The target is a PKD domain-containing protein from Bacteroidota, and the sequence used may be just one domain of it. The binding site centres on a helical stretch where the target's nonpolar V28, I32 and L35 lie beside its acidic E25 and D29, with strand residues A37, T114 and T115 and loop residues T58 and T60 nearby.

Target sequence: MRNLLIVLFISSLALSGITCKKTTESIVDCTIQSLTAGMHADLDSETPNLMHFKFYITLTDDFTLDHNINWDFGNGVKLVSDTAVDYTYPQSGTYEASATYTLKKGSGSCTSSTTKHIVIP

The binder is a 69-residue minibinder that meets this site with its first two helices.

Starting design: QAFSEEELRLLARLFRVARHLRQNKGDGEFERKRELFRQVAEIVKRRMLESAPPPAVDEVFRELYEIVQ

This is the structural model for those sequences.
Amino acid sequence: MRNLLIVLFISSLALSGITCKKTTESIVDCTIQSLTAGMHADLDSETPNLMHFKFYITLTDDFTLDHNINWDFGNGVKLVSDTAVDYTYPQSGTYEASATYTLKKGSGSCTSSTTKHIVIP
Amino acid sequence: QAFSEEELRLLARLFRVARHLRQNKGDGEFERKRELFRQVAEIVKRRMLESAPPPAVDEVFRELYEIVQ
Repeated sequence: MRNLLIVLFISSLALSGITCKKTTESIVDCTIQSLTAGMHADLDSETPNLMHFKFYITLTDDFTLDHNINWDFGNGVKLVSDTAVDYTYPQSGTYEASATYTLKKGSGSCTSSTTKHIVIP
Repeated sequence: QAFSEEELRLLARLFRVARHLRQNKGDGEFERKRELFRQVAEIVKRRMLESAPPPAVDEVFRELYEIVQ
């Protein structure tokens, strides 16, 4: 019975201590960084329906960005590209574009998204 | 003092993000980001209440929330 109580005590400490704190700190760190992420979307002045997208983020605390951004243009078209990408929409309308990105710090990583409402006149 | 060095660094990051959000209220994501900011700030607040004096924690988070109101 002593060994069972010790195992339960050690498991409780591990859950409430090292593992829980590390997981919570990683989620908090990623969330804080993700709040400075966004995208610009500028309609081209000459080519119809052409949108110039640019992902931006302000990184601190030794975070680095994986430059393989997962772009979703909000019309079923997706592609992996760098922080800047151009896309010509086949039809006018409104779309919810998103950029899904990965941040790295040490041996850890986290993935987050930013979105933008797009109007193609 | 009331907060550890680790806690002070985390608070400094939260204040920098809060000021960023205030400066970018017009970016179309502000209300979503403010809500997410409030959620993460509450997680941090609950953790700090385990180790730091409650009056100090309550005061600093009141200041933080005022920035992004």

All structures and outcomes here are model predictions, and experiments might show something different. Residues belong to the binder unless marked as the target's.

What do V17A, L36Q and R47S do to the starting design? V17 in helix 1 rests on target I32 and L35, while in helix 2, L36 meets target T31 and L35 and R47 grazes target T24. Predicted binding is improved, and this becomes the current lead. A17 only brushes its old partners, Q36 keeps target L35, and S47 has no steady contact. K33 gains a hydrogen bond to the backbone of target L35, though R13 and E29 each lose a hydrogen bond. Less bulk may let the helices settle better, but no change is isolated.

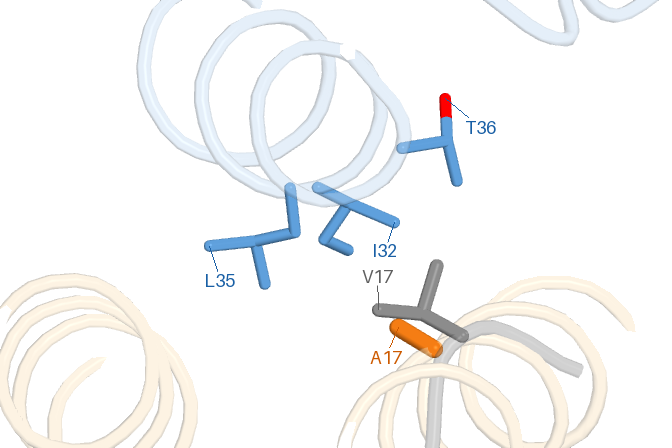
V17A beside target I32, L35 and T36, with the old side chain gray, the new one orange and target residues blue. These views use one predicted model apiece and draw its polar contacts as dashes; some don't hold up in repeat predictions, and the text doesn't count them.

How does the current lead respond to L14M, H20T and V40Q? L14 lies against target I32, H20 against target T36, and helix 2's V40 against target V28 and T31. The variant ranks far lower. M14 and T20 keep their partners, but the binder shifts and Q40 loses target V28. A polar amide may suit that nonpolar spot poorly.

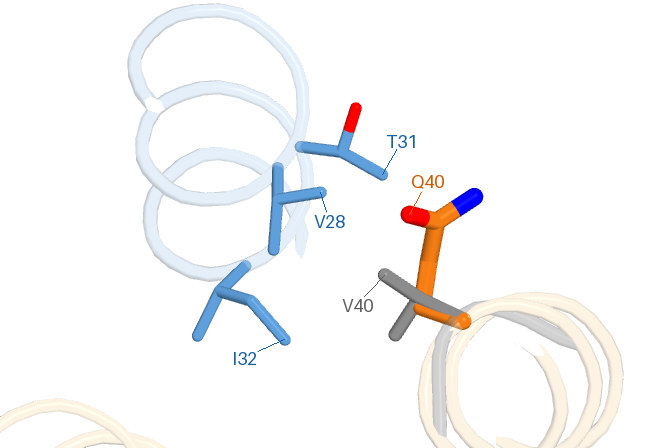
V40Q near target V28, T31 and I32, with the old binder laid onto the new pose.

What about E6Q, A17L and F37L? E6 has no steady partner, A17 brushes target I32 and L35, and helix 2's F37 packs against target L35. The result is a large predicted loss. No reliable binding arrangement emerges, so new contacts cannot be read. Leucine might crowd position 17 or fill the ring's space badly at 37.

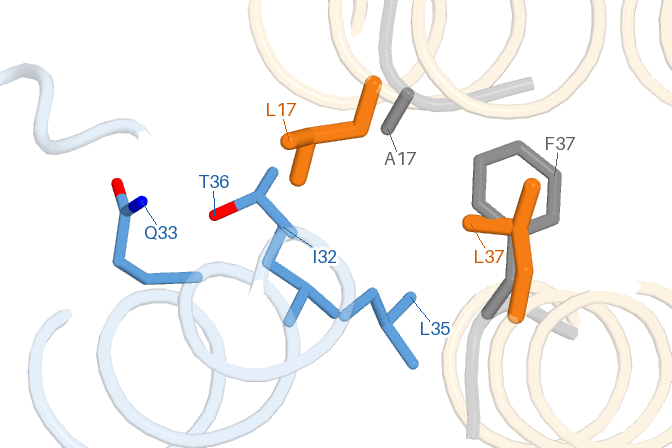
A17L and F37L near target I32, Q33, L35 and T36.

Suppose the changes are E29K and V40A? E29 in helix 2 hydrogen-bonds to target T114 and the backbone of target T115, and V40 covers target V28 and T31. This is a much poorer predicted binder, with no dependable placement. Lysine cannot accept hydrogen bonds as glutamate does, and alanine offers less nonpolar surface, so either could be responsible.

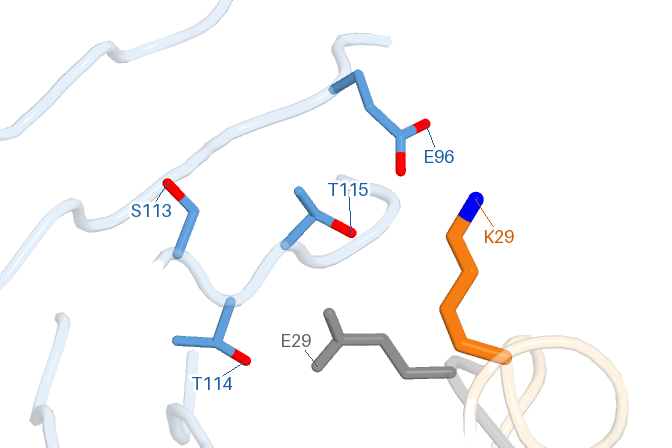
E29K near target S113, T114 and T115, with the variant laid onto the earlier pose.

How do A17V, Q36Y and V40L fare? A17 lightly meets target I32 and L35, Q36 rests on target L35, and V40 on target V28 and T31. Predicted binding is sharply reduced, and the docking is uncertain. All three side chains grow, which may overfill the interface, although the starting design did accommodate V17.

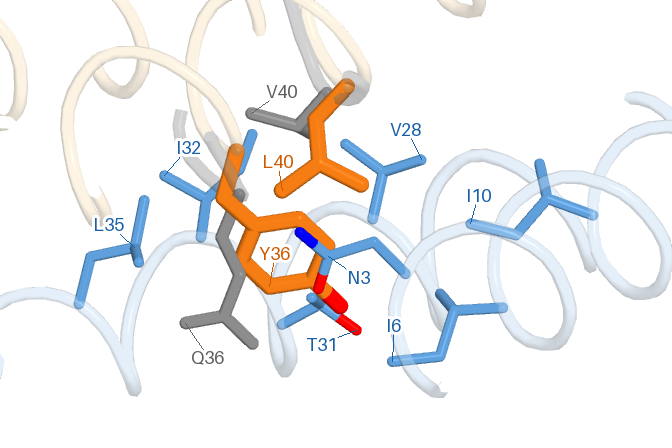
V40L and Q36Y near target V28, T31, I32 and L35.

What follows from R13S, L21N and F37V? R13 in helix 1 forms a salt bridge with target D29, L21 grazes target L35, and F37 packs against that same leucine. The design ranks much lower. In a shifted pose, S13 only skims target I32, N21 has no steady partner, V37 retains target L35, and L10 reaches target E25. The smaller side chains probably cover the target helix too thinly.

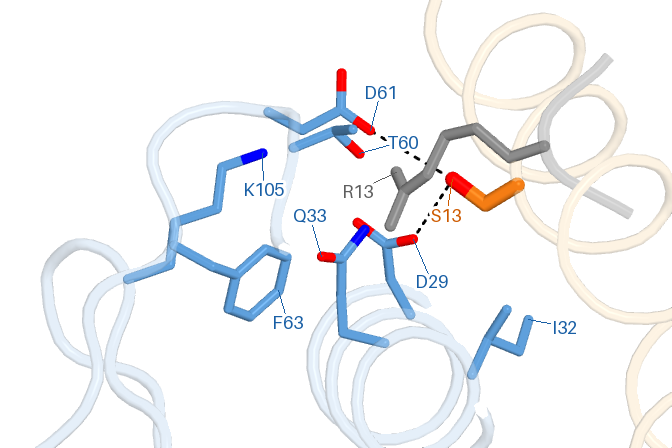
R13S near target D29, I32, Q33 and T60.

Where do E6V, R13E and E29D lead? E6 lacks a steady contact, R13 pairs with target D29, and E29 bonds to target T114 and T115. The set is predicted to weaken binding greatly. The binder moves, V6 meets target E25, D29 keeps the strand hydrogen bonds, and R9 takes over the salt bridge. E13 bonds to target Q33 but sits close to target D29, so repulsion is a plausible cause.

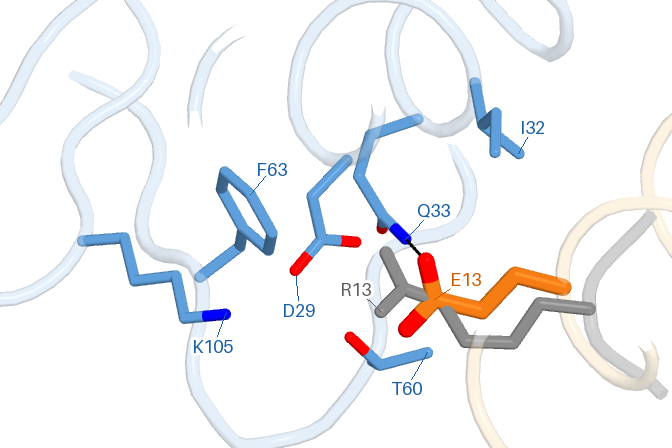
R13E near target D29, Q33 and T60.

What is the effect of L10I, E29K and V40I? L10 in helix 1 skims target V28, D29 and I32, E29 holds the target strand, and V40 lies on target V28 and T31. The predicted loss is large, and no trustworthy complex forms. E29K is common to this and an earlier loss, but both also alter V40, leaving the cause unresolved.

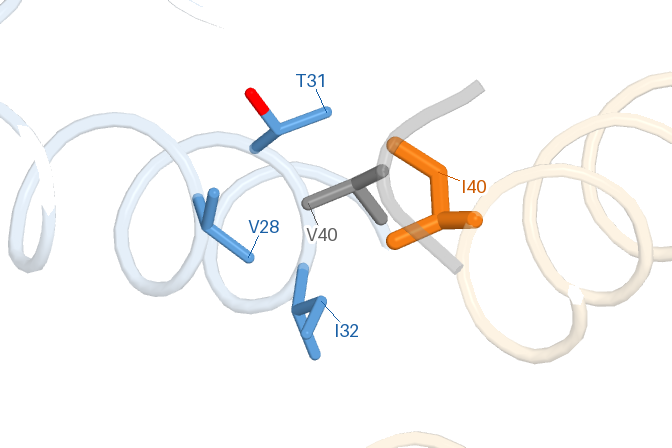
V40I near target V28, T31 and I32.

What happens with R13M and A56P? R13 makes the salt bridge to target D29, while A56 sits in a loop with no steady target contact. This is a better predicted binder and becomes the current lead. The pose shifts, M13 packs against target D29 and I32, A17 settles onto target L35, and R9 supplies the salt bridge. V44 loses target V28, and K33 its bond to target L35. Methionine probably adds nonpolar cover while R9 handles the charge, though P56, still without contacts, could contribute by stiffening its loop.

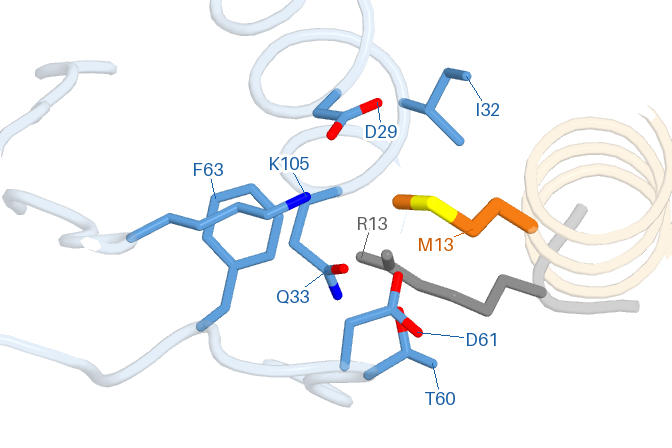
R13M near target D29, I32, Q33 and T60.

How do K33Q and E50Q affect this design? In helix 2, K33 lies along target L35 and hydrogen-bonds to the backbone of target A37, whereas E50 has no steady partner. Predicted binding falls steeply, with no convincing pose. K33Q is the likelier cause, since glutamine lacks lysine's reach and charge.

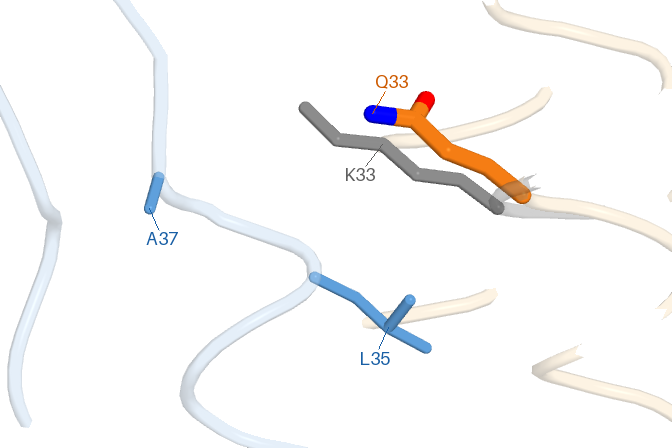
K33Q near target L35 and A37.

What comes of E6Y, R9K and I43M? E6 has no steady contact, R9 bridges to target D29 while near the like-charged target K105, and I43 grazes target V28. The variant ranks lower. Y6 brushes target D29 and M43 still grazes target V28. K9 loses the salt bridge yet stays near target K105, so it may keep the repulsion without the compensating attraction.

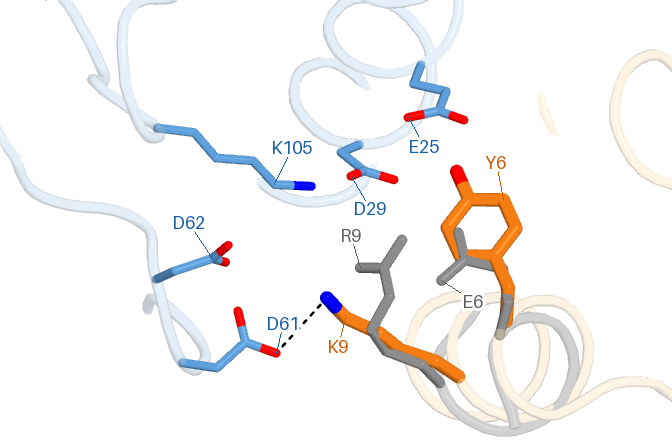
R9K and E6Y near target E25, D29 and K105.

What do E7Q and R16I bring? Both are in helix 1, where E7 has no steady target contact and R16 leans on target T60. They bring a large predicted loss. The binder takes a different pose, with neither new residue in steady contact. The contacts alone do not explain the move.

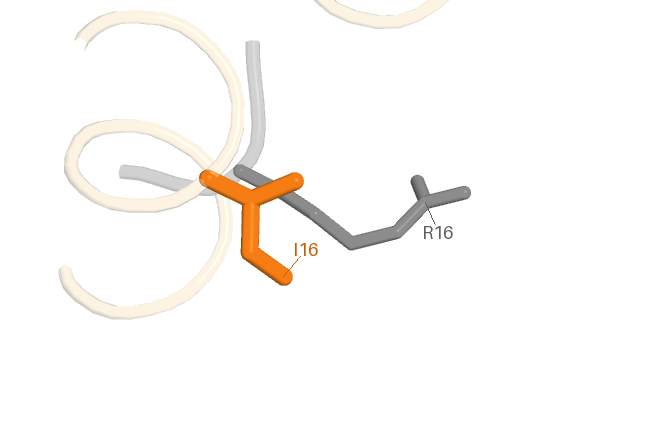
R16I with the old binder laid onto the new pose, where no target residue is close enough to draw.

And if R16I comes with E7D and K25R? R16 again starts on target T60, while E7 and the loop residue K25 have no steady partners. Predicted binding is improved, and all three changes pass into the current lead. I16 lightly touches target T36 and T58, while D7 and R25 make no steady contact. R16I alone therefore cannot account for the previous loss. Keeping an acid at position 7 may matter, but the contacts do not show why.

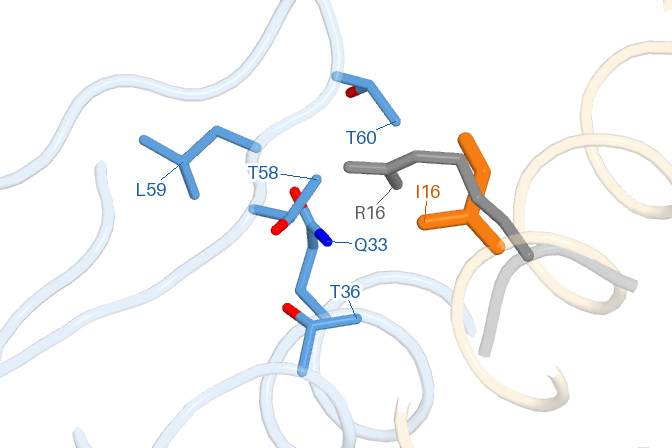
R16I near target T36, T58 and T60.

How does the design take E6Y, D27R and E29R? E6 now lies against the like-charged target E25, loop residue D27 grazes target Y56, and E29 bonds to target T114 and T115. It becomes a far poorer predicted binder, and its position is unresolved. Reversing two charges near the target's strands may disrupt the hydrogen bonding there.

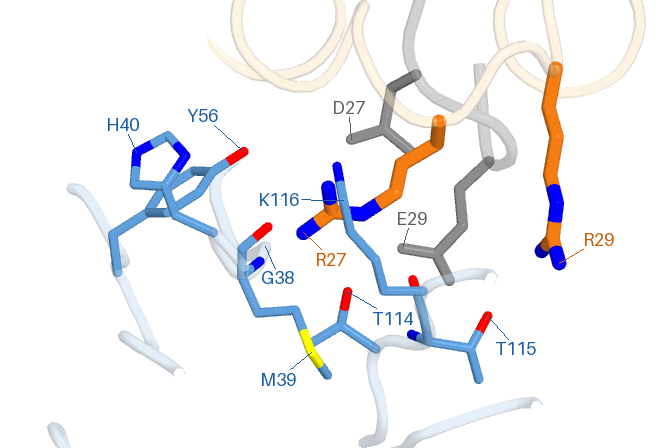
E29R and D27R near target Y56, T114 and T115, with the variant laid onto the earlier pose.

What results from E6D and K33H? E6 sits against target E25, and K33 contacts target L35 and the backbone of target A37. The pair ranks much lower. D6 has no steady contact, and E29 trades packing on target T114 for another bond to target T115. H33 keeps target L35 but loses the bond to target A37, suggesting that lysine's long reach matters.

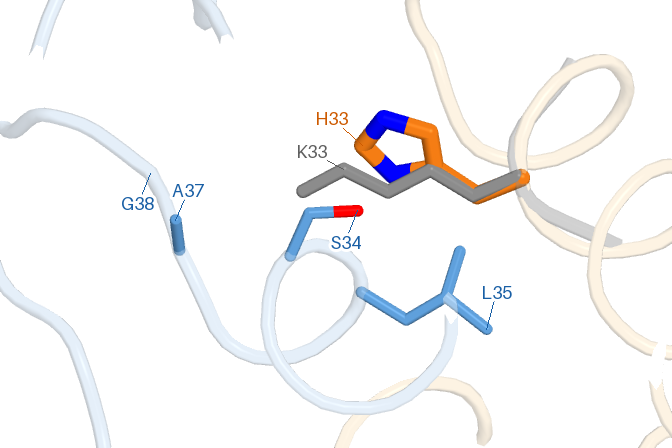
K33H near target L35 and A37.

What about I16S, E29D and K33I together? I16 skims target T36 and T58, E29 bonds to target T114 and T115, and K33 to target A37. Predicted binding is greatly reduced, and no clear pose is found. Isoleucine's side chain cannot hydrogen-bond, making K33I a suspect, whereas aspartate at 29 kept its bonds in an earlier trial.

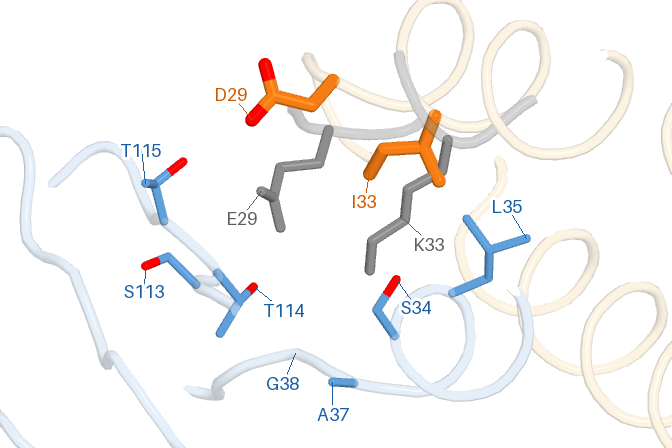
E29D and K33I near target L35, A37, T114 and T115, with the variant laid onto the earlier pose.

What do E6L and F37W do? E6 borders target E25, and F37 packs against target L35. They are predicted to weaken binding severely, leaving the placement in doubt. Tryptophan may be too big here, and the earlier losses involving leucine and valine suggest a narrow size preference, though none isolates position 37.

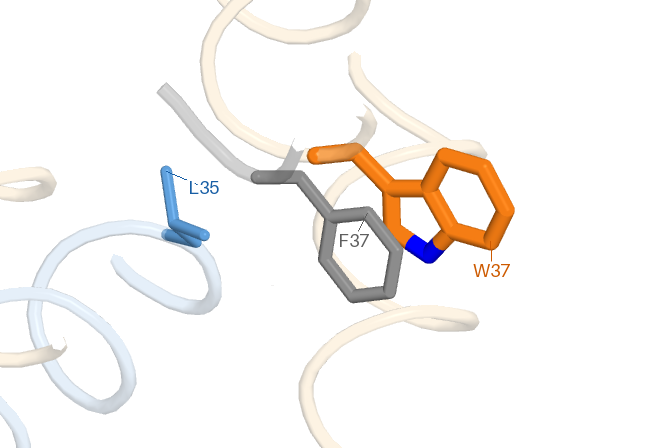
F37W beside target L35, with the variant laid onto the earlier pose.

How do L10F, A17S and E29Q fare? L10 brushes target V28, D29 and I32, A17 rests on target L35, and E29 bonds to target T114 and T115. The predicted loss is large. Yet F10 packs on target V28 and D29, S17 adds a bond to the backbone of target I32, and Q29 keeps the strand bonds. The contacts do not explain the drop, though burying a hydroxyl or losing a charge could be costly.

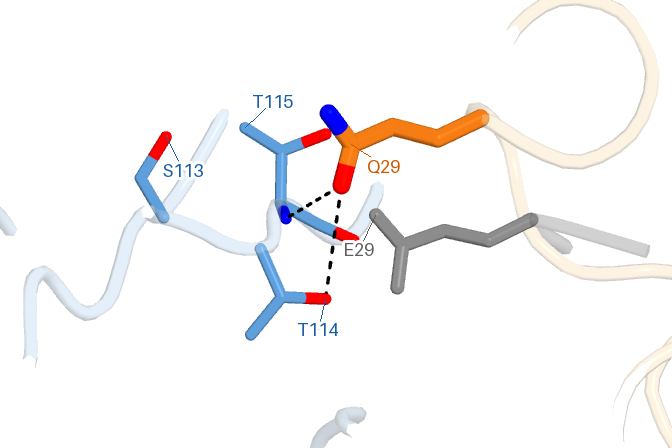
E29Q near target S113, T114 and T115.

The best design overall carries V17A, L36Q, R47S, R13M, A56P, E7D, R16I and K25R. It ranks far higher than the start, and its interface is predicted with confidence.

Final design: QAFSEEDLRLLAMLFIAARHLRQNRGDGEFERKREQFRQVAEIVKRSMLESAPPPPVDEVFRELYEIVQ

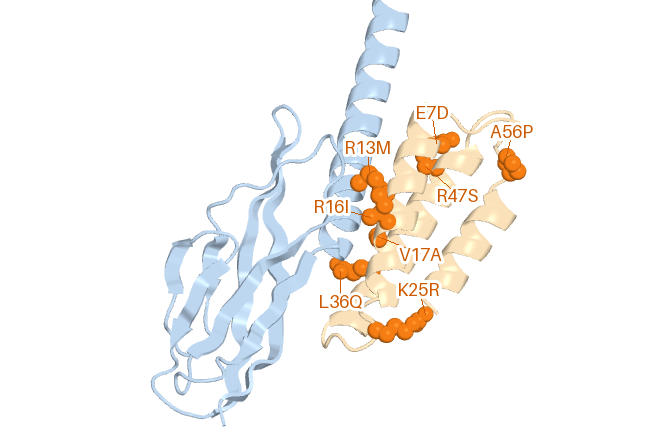
The whole final complex, with the target pale blue, the binder pale orange and side chains that differ from the start as orange spheres.

For this target, the predictions favor closely fitted, mostly nonpolar cover over its helix: M13 and L14 on target I32, a small A17 and aromatic F37 on target L35 with Q36 alongside, and a compact V40 on target V28, T31 and I32. Around that core they favor polar anchors: arginine at 9 for target D29, histidine at 20 for target T36 and T58, glutamate at 29 for target T114 and T115, and a long lysine at 33 for the backbone of target A37.

They disfavor an acid at 13, a positive charge at 29, shorter side chains at 33, and resizing 37 or 40. Because every trial combines changes, these preferences are inferred, and extra contacts alone do not ensure better predicted binding.